# Designing a nanobody against a bacterial CobQ/CobB/MinD/ParA domain

How can a binder grip a surface that mixes oily side chains, charges and exposed backbone? Nonpolar groups reward a close fit, while polar groups need partners to replace the water they lose. That is the problem posed by this site on a bacterial CobQ/CobB/MinD/ParA nucleotide binding domain-containing protein.

Target sequence: MQSARVTIFAGHYGSGKTSVAVNYALWLKKSHKKVTIADLDIVNPYFRTKDSAQVLKRSGIKLISSDYANSNVDIPAVPGEINAIFDERDAYAVIDVGGDDRGAYALGRYYEQLHRTDAAAYIVVNMYRPLSRDAEATIKIKYEIEAAARIKFSGIINNSNLGNATTASDVMNSLPYAEQISERTGLPIVMTTVQRSLAAELASNIQNIFPIDLEEYEWQK

Starting nanobody: EVQLVESGGGLVQPGGSLRLSCAASGVTFSDYAMGWFRQAPGKGREFVATHYIYNGRSRTNYADSVKGRFTISRDNAGNSVYLQMNSLRAEDTAVYYCLFMPDIAALVSSNNRYWGQGTQVTVSS

In silico complex, binder last:
């Protein structure tokens, strides 16, 4: 899979989209000199951004955050810094879109810029979260985000996990759920994220594995 | 081109031991995984053991069916992985395949994992 210059991760709250976005930005940084991550998760920006900000800073990844702006800034008017994402053609960017419609509407204001840019959007799904538990609920969320953000998803990221308690069987049990979403939407399953300790164990069963570290930016070692 | 050479299979009585070796060539190892899978006749490929290195840290994982009996290890140069199989049972009879994943830091497609040709282990009196 070849990376777009701008990659958007979206999904319902609790889907793990922020963890996927951070791990993807770290992966991009191994191959690209300039990487920016923009945090449009309006509901919980402090919880995830602060821990991840230290990891990102040590890795040389620029962070644009809604809580970077003062408390009086309108959340849909994320600072002008986000326009640099679309203007800096030598930089790669990851956009983390919140799971509520306010974060999606904020991104929708950049419709024209997105359509001029080499960009791809992925829906992050997690069978083990109550709000996206089955394929029908996830498909509903997909269309809601597309309408609000004025984007079209290019693929699905199956991030089905139970955190550190995740077993290989848990990942395998999520595959029919992801395939059902793929069939119903016509979107390819672009990657299956797994905790790194499980990647080799699943190698005979899963094609596009994306190994991630679920605890690295939540807990400093 | 990545090449895997497996050895050490054979016929052994129940309770016996064997040591499997898998040597990898043609690649540089930094963040990688190696491991063993097995396939009994008429069955799917089953996970046995893995060893991986990421950011200078290493970990091993074992299938429940082999914990305490099998030990995965590698040489210090990182070019070979071994599977020490002790207290062998009839149900351990299978073709054992070496797995090599040369870059577990990045997205792993089916094209970034390599399998050996397999070595037969037969546990029979």
């Amino acid at each position: 899979m070849q990376s777009a210059r701008v990659t958007i991760f979206a999904g319902h709250y609790g889907s793990g989209k922020t963890s996927v976005a951070v791990n993807y930005a770290l992966w991009l940084k191994k191959s690209h000199k300039k990487v920016t991550i923009a945090d449009l998760d309006i509901v919980n920006p402090y919880f995830r951004t602060k821990d991840s900000a230290q990891v990102l800073k040590r890795s040389g990844i620029k962070l644009i955050s809604s809580d970077y702006a003062n408390s009086n800034v309108d959340i849909p008017a994320v600072p002008g810094e986000i326009n640099a994402i679309f203007d800096e053609r030598d930089a790669y960017a990851v956009i983390d879109v919140g799971g509520d419609d306010r974060g999606a509407y904020a991104l929708g204001r950049y419709y024209e810029q997105l359509h001029r840019t080499d960009a791809a959007a992925y829906i992050v799904v997690n069978m083990y979260r109550p709000l996206s538990r089955d394929a029908e609920a996830t498909i509903k969320i997909k269309y809601e985000i597309e309408a609000a953000a004025r984007i079209k998803f290019s693929g699905i990221i199956n991030n089905s996990n139970l955190g550190n308690a995740t077993t290989a069987s848990d990942v395998m049990n999520s595959l029919p759920y992801a395939e059902q979403i793929s069939e119903r939407t016509g979107l390819p399953i672009v990657m299956t994220t797994v905790q790194r300790s499980l990647a080799a164990e699943l190698a005979s069963n899963i094609q596009n594995i994306f190994p991630i570290d679920l605890e690295e930016y939540e807990w400093q070692k | 081109e990545v090449q895997l050479v497996e050895s050490g299979g054979g016929l052994v009585q129940p309770g016996g031991s064997l040591r499997l070796s898998c040597a990898a060539s043609g690649v540089t190892f930094s963040d990688y995984a190696m491991g063993w899978f097995r396939q009994a006749p008429g069955k799917g490929r089953e996970f046995v053991a893995t060893h991986y290195i990421y950011n200078g840290r290493s970990r091993t994982n074992y299938a429940d069916s082999v914990k305490g009996r099998f030990t995965i290890s590698r040489d210090n140069a990182g070019n070979s992985v071994y599977l020490q199989m002790n207290s062998l049972r009839a149900e351990d009879t299978a073709v054992y395949y070496c797995l090599f994943m040369p870059d577990i830091a990045a997205l792993v497609s089916s094209n970034n994992r390599y399998w050996g040709q397999g070595t037969q282990v037969t546990v029979s009196s």

Every structure and outcome here is a computed prediction, with no binding measurement behind it. Numbering is sequential along each chain and follows no antibody scheme. Target residues are marked as such, and all others belong to the nanobody.

The site includes a helical stretch around target A200 and a strand around target I209. The nanobody meets it chiefly with its CDR2 and CDR3 loops and nearby framework. Each round mutates the best design so far and is compared with it.

## Round 1: V108K

Q: V108 in CDR3 forms a backbone-to-backbone hydrogen bond with target I209 and rests against target I209 and P211. What does V108K do?

A: It ranks far worse, so valine stays. No reliable bound arrangement emerges. Lysine probably puts a charge against nonpolar groups that cannot compensate for its lost water.

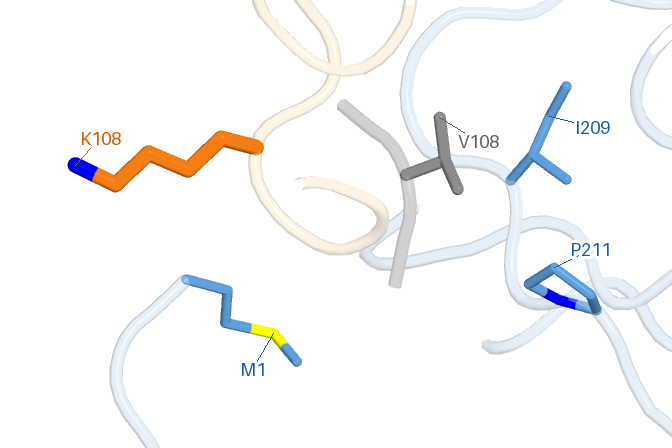
V108K overlaid on the earlier pose near target M1, I209 and P211, with the old side chain gray, the new one orange and target residues blue. Here and below, any dashes link polar atoms that lie close in one sampled model; some don't hold up in repeat predictions, and the text doesn't count them.

## Round 2: S109P

Q: S109 in CDR3 only grazes target Q207 and N208. How does S109P fare?

A: It brings a predicted gain and is carried forward. Proline touches the same residues just as lightly, so contacts do not explain the result. Its ring restricts the backbone and may hold the loop in a suitable shape.

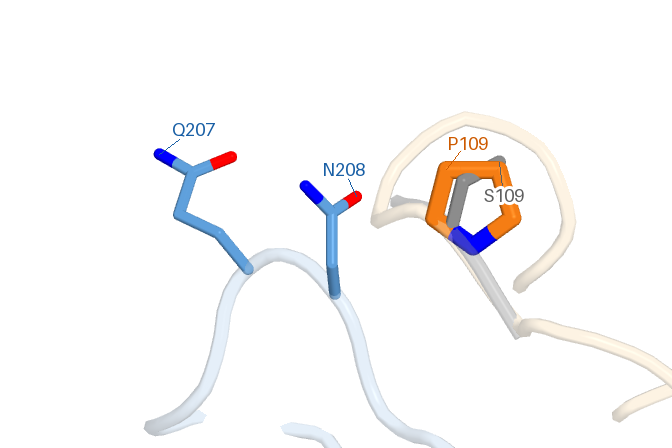
S109P beside target Q207 and N208.

## Round 3: A105S, A106G, L107Y

Q: In CDR3, A105 brushes target W27, K30 and R196, A106 leans on target W27, and L107 contacts target M1, N208 and F210. What follows from A105S, A106G and L107Y?

A: The combination ranks better, and all three are kept. S105 settles against target K30, while G106 makes only glancing contacts. Y107 retains leucine's partners, adds target W27 and M191, and hydrogen-bonds to target N208. S110 also gains a hydrogen bond to the backbone of target Q207. Fuller coverage of this largely nonpolar patch may help, but no single mutation can claim the credit.

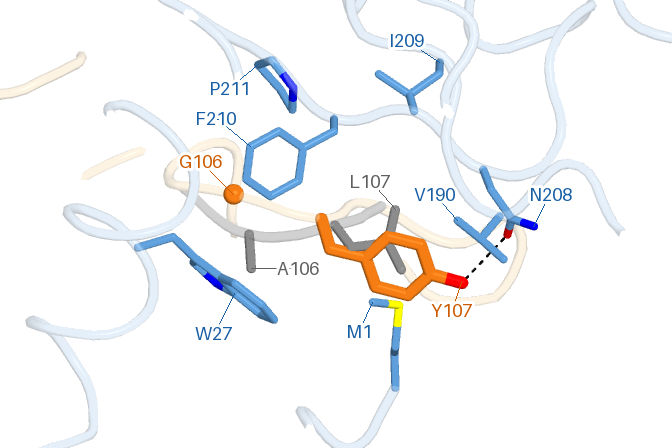
L107Y and A106G near target M1, W27, N208 and F210.

## Round 4: N55F

Q: N55 in CDR2 lies at the rim, just reaching target K30. What is the effect of N55F?

A: The result is a predicted loss, and asparagine remains. F55 finds no lasting partner, although R59 gains a salt bridge with target E218 and S105 a hydrogen bond to target K30. An oily ring left exposed near charged residues plausibly costs more than it returns.

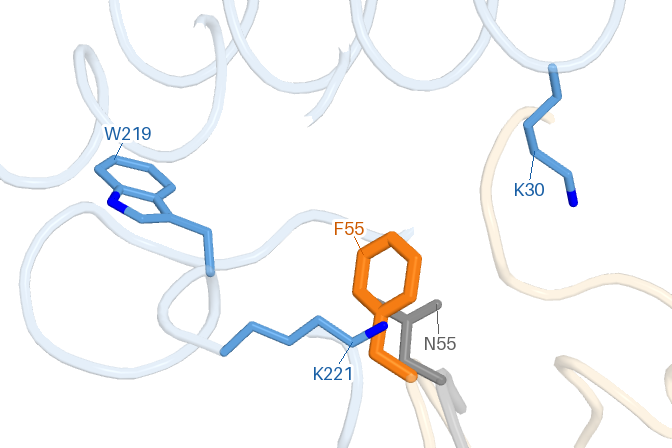
N55F with target K30, W219 and K221.

## Round 5: Y54S, P109T

Q: Y54 in CDR2 both hydrogen-bonds to and lies against target R196, while P109 skims target Q207 and N208. Where do Y54S and P109T rank?

A: Far worse, and both are dropped. S54 hydrogen-bonds to target R196 and D213 but lacks the ring's packing. T109 remains peripheral. Y107 gains a bond to the backbone of target V190, yet S110 loses its bonds to target Q207 and R113 leaves target I209. Lost aromatic contact, a looser CDR3 or both could be responsible.

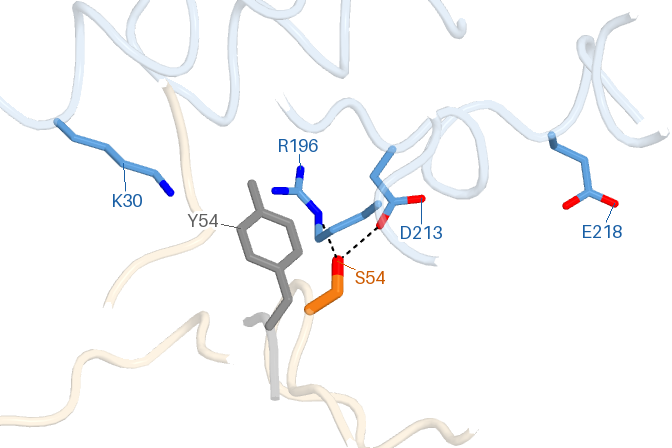
Y54S with target K30, R196, D213 and E218.

## Round 6: I104W

Q: I104 in CDR3 rests on target R196 and hydrogen-bonds to it through its own backbone. How does I104W compare?

A: It ranks worse and is set aside. W104 keeps those interactions and also reaches target A199, A200 and P211. However, L99 loses target A200 and A203, and M101 shifts from target A199 toward A203. The bulky indole seems to gain contact by displacing its neighbors.

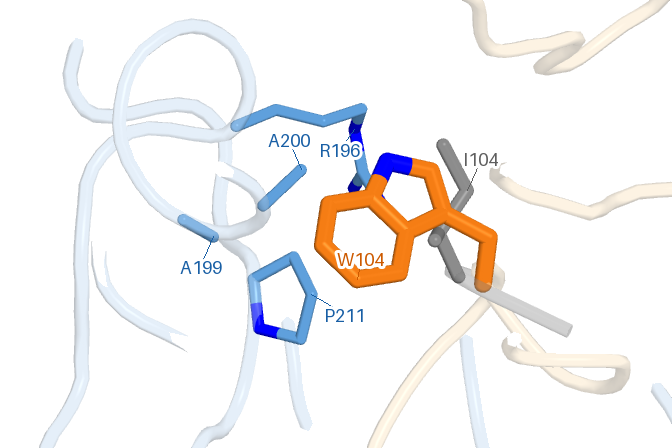
I104W among target R196, A199, A200 and P211.

## Round 7: R57Q, S105D, R113N

Q: R57 in CDR2 has no consistent partner, and S105 touches target K30. R113 in CDR3 hydrogen-bonds to the backbone of target A203, I206 and Q207 and contacts target A203 and I209. What comes of R57Q, S105D and R113N?

A: A large predicted loss rules out the set, and the model finds no convincing complex. Asparagine is probably too short to replace arginine's bonding network, though the other mutations may contribute.

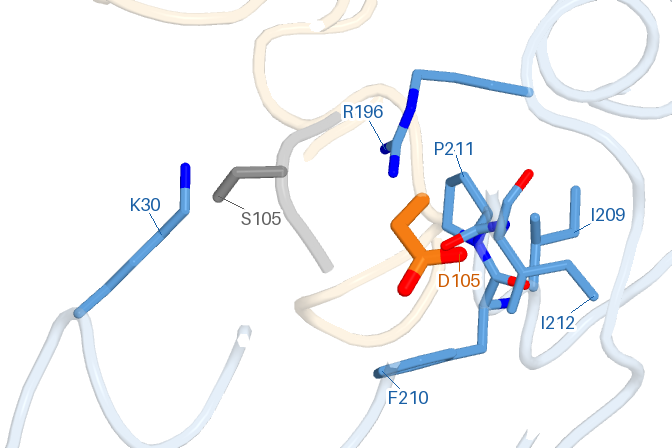
S105D overlaid on the earlier pose near target K30, R196 and P211.

## Round 8: M101V, S110T

Q: In CDR3, M101 covers target A199 and A200, and S110 hydrogen-bonds to the backbone of target Q207. What happens with M101V and S110T?

A: The pair ranks worse and is discarded. V101 makes no sustained contact and T110 hardly reaches target Q207, although R113 now leans on that residue. Valine likely lacks methionine's reach, and the lost bonds at 110 offer a second explanation.

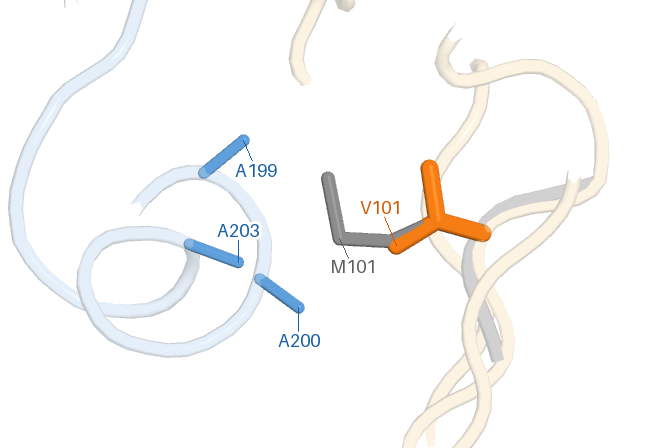
M101V opposite target A199, A200 and A203.

## Round 9: L99F, G106D

Q: L99 in CDR3 sits on target A200 and A203, while G106 passes lightly by target W27, I209, F210 and P211. What do L99F and G106D produce?

A: They produce a large predicted loss, with no dependable binding pose, so neither is kept. Aspartate would bring charge into nonpolar surroundings, and phenylalanine may crowd the helix. This round cannot separate those effects.

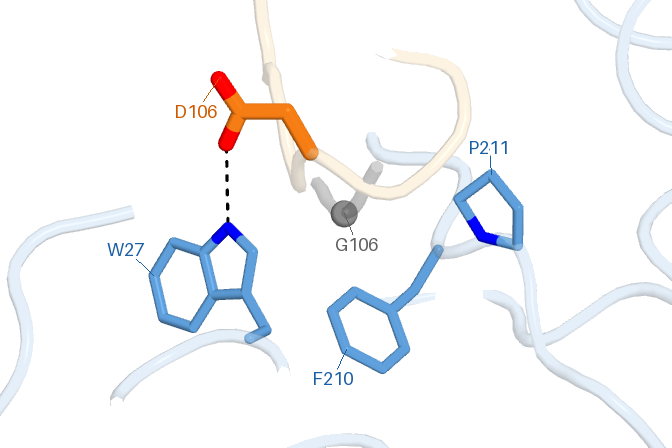
G106D beside target W27, F210 and P211.

## Round 10: S105A, V108G, R113N

Q: S105 touches target K30, V108 pairs with the strand at target I209, and R113 bonds to the backbone of target A203, I206 and Q207. How do S105A, V108G and R113N fare?

A: The design ranks far worse and is rejected, its placement uncertain. Glycine removes valine's packing and may loosen the strand pairing. R113N has now appeared in two large losses, which makes it a suspect, but never on its own.

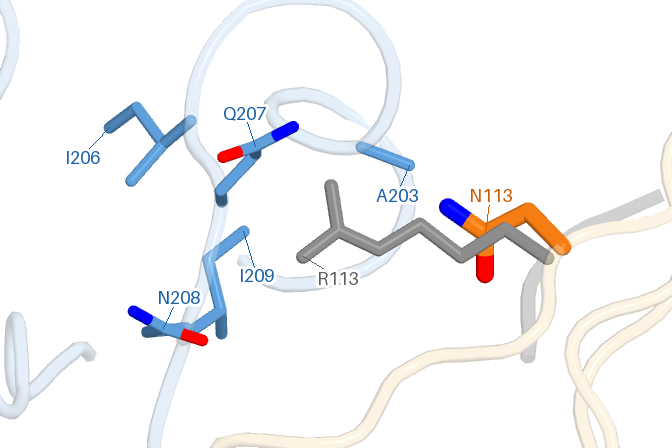
R113N near target A203, I206, Q207 and I209.

## Round 11: Y52F, R59F, G106A

Q: In CDR2, Y52 contacts target R196 and S197, and R59 has no regular partner. G106 in CDR3 grazes the patch around target W27. What is predicted for Y52F, R59F and G106A?

A: A loss, so the best design so far stands. F52 keeps only target S197, F59 stays unengaged, and A106 presses on target W27. Y54 gains target D213, but D31 loses its salt bridge with target K30 and S105 also loses that lysine. The added methyl may shift the loop, or the exposed ring at 59 may be costly.

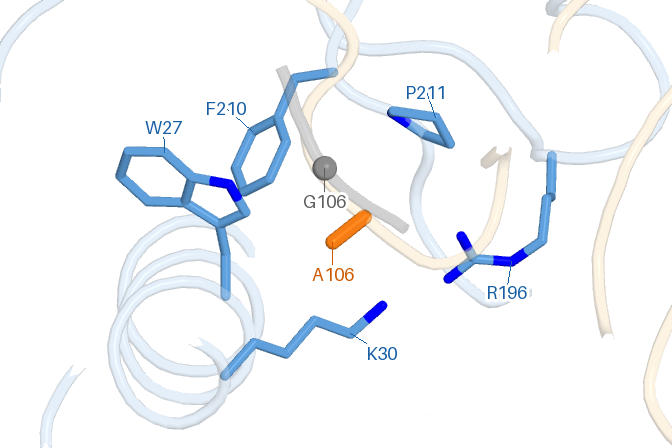
G106A near target W27, K30, F210 and P211.

## Round 12: I104T, V108Y, P109S

Q: I104 holds target R196, V108 meets target I209 and P211, and P109 skirts target Q207 and N208. What results from I104T, V108Y and P109S?

A: The variant ranks far worse and goes no further. Y108 preserves valine's interactions and S109 stays peripheral, but T104 loses its hold on the target. D103 gains a salt bridge with target K30, while S105 and S110 lose interactions. Weaker anchoring at 104 is a plausible cause, along with undoing the proline that helped in round 2.

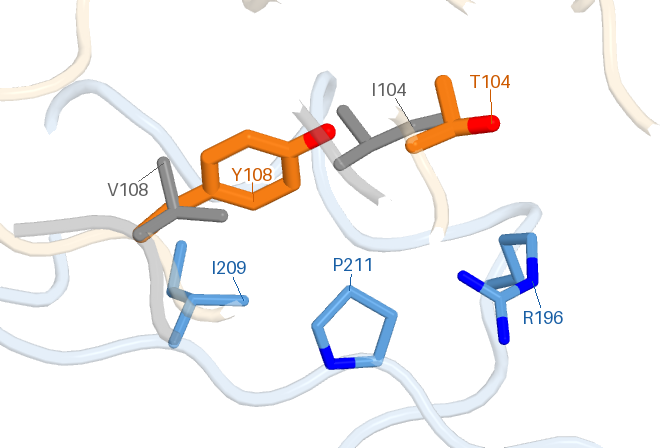
V108Y and I104T with target R196, I209 and P211.

## Round 13: Y107I, S110V

Q: Y107 spans target M1, W27, M191, N208 and F210, hydrogen-bonding to target N208. S110 bonds to the backbone of target Q207. What do Y107I and S110V do?

A: They give a predicted gain and both are adopted. I107 contacts only the nonpolar target W27, M191 and F210. V110 keeps the backbone pairing with target Q207 and trades a side-chain hydrogen bond for packing against it. Both residues branch close to the backbone, which favors extended conformations and may suit this strand. Branching alone is no guarantee, since T110 lost the pairing in round 8.

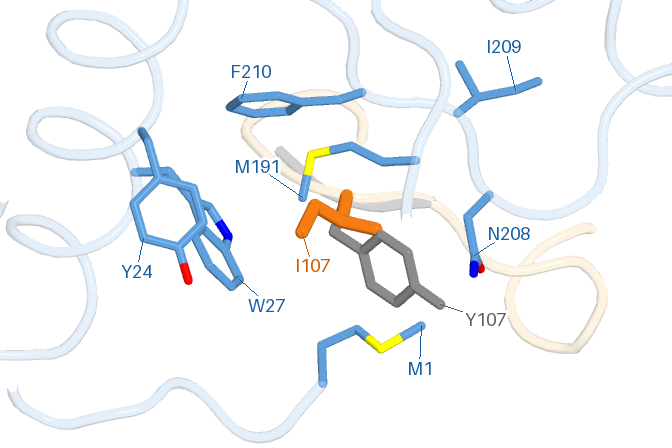
Y107I near target W27, M191, N208 and F210.

## Round 14: T50L, I107Y

Q: T50 in CDR2 abuts target A200, and I107 lies on target W27, M191 and F210. How do T50L and I107Y rank?

A: They rank far worse, without a trustworthy pose, and are not retained. Tyrosine fitted at 107 earlier, so suspicion falls on the larger leucine crowding the helix. Still, Y107 now sits alongside V110, so the cause remains uncertain.

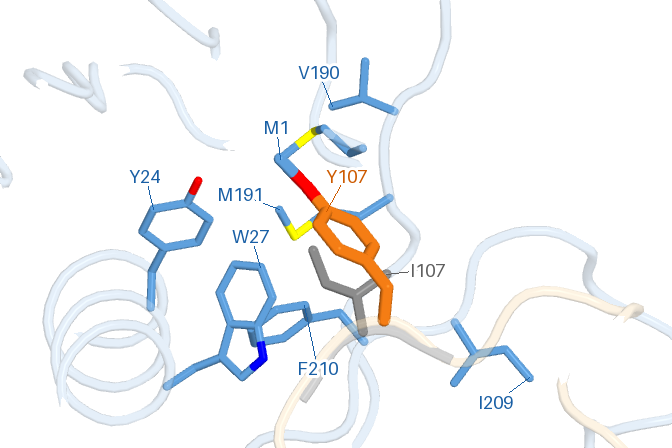
I107Y near target Y24, W27, M191 and F210.

## Round 15: R57G, I104G

Q: R57 lacks a steady partner, whereas I104 packs against and bonds to target R196. What follows from R57G and I104G?

A: The predicted loss is large, no credible complex forms, and both mutations are abandoned. G104 removes a packing side chain, and either glycine could make its loop too flexible.

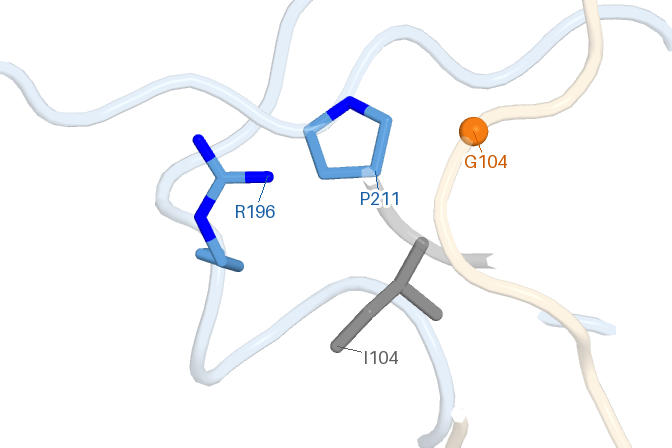
I104G overlaid on the earlier pose beside target R196 and P211.

## Round 16: L99F, R113K

Q: L99 rests on target A200 and A203, and R113 bonds to the backbone of target A203, I206 and Q207. What is the effect of L99F and R113K?

A: The design ranks worse, so leucine and arginine stay. F99 keeps only target A200, and K113 bonds instead to target S204 and the backbone of target A200. Despite some new contacts elsewhere, V110 loses its strand pairing, and F37 and T50 lose their helix contacts. Lysine apparently cannot reproduce the spread of arginine's hydrogen bonds. A pose survives with F99 here, which hints that G106D did much of the damage in round 9.

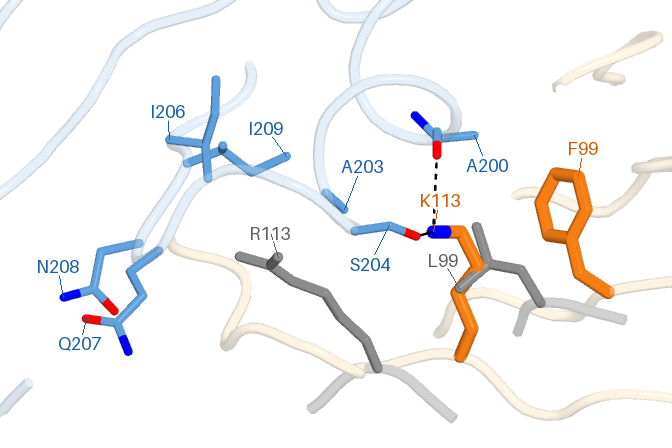
R113K and L99F near target A200, A203, S204 and Q207.

## What this target wants from a binder

The best design overall comes from round 13 and carries A105S, A106G, L107I, S109P and S110V. It ranks far better than the start, with a confidently predicted interface.

Final nanobody: EVQLVESGGGLVQPGGSLRLSCAASGVTFSDYAMGWFRQAPGKGREFVATHYIYNGRSRTNYADSVKGRFTISRDNAGNSVYLQMNSLRAEDTAVYYCLFMPDISGIVPVNNRYWGQGTQVTVSS

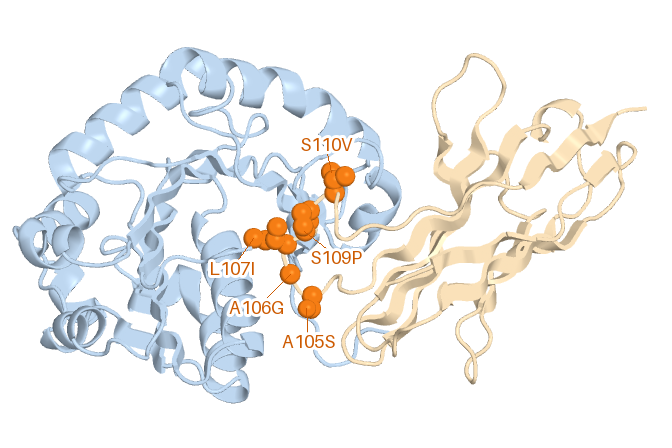
The final complex, with the target pale blue, the binder pale orange and side chains that differ from the start as orange spheres.

Along the target strand, the predictions favor a CDR3 that pairs backbone with backbone, through V108 at target I209 and V110 at target Q207, with a rigid P109 between them. They favor nonpolar I107 on target W27, M191 and F210, and a tiny G106 beside it. Arginine at 113 supplies the reach and hydrogen-bond donors for the backbone of target A203, I206 and Q207.

Over the helix, the favored design keeps compact T50 and nonpolar L99 and M101 against the target's alanines, with framework F37 and F47 on target E201 and W115 on target A203 and S204. Aromatic Y54 and medium-sized I104 hold target R196, while polar D31 and S105 meet target K30.

The predictions argue against charge at 108, tryptophan at 104 and an oily ring at 55. Less certainly, because these mutations came in groups, they disfavor charge at 106, more bulk at 50 or 99, and shorter side chains at 54, 101, 104 or 113. Extra contacts appear worthwhile only when the existing fit survives.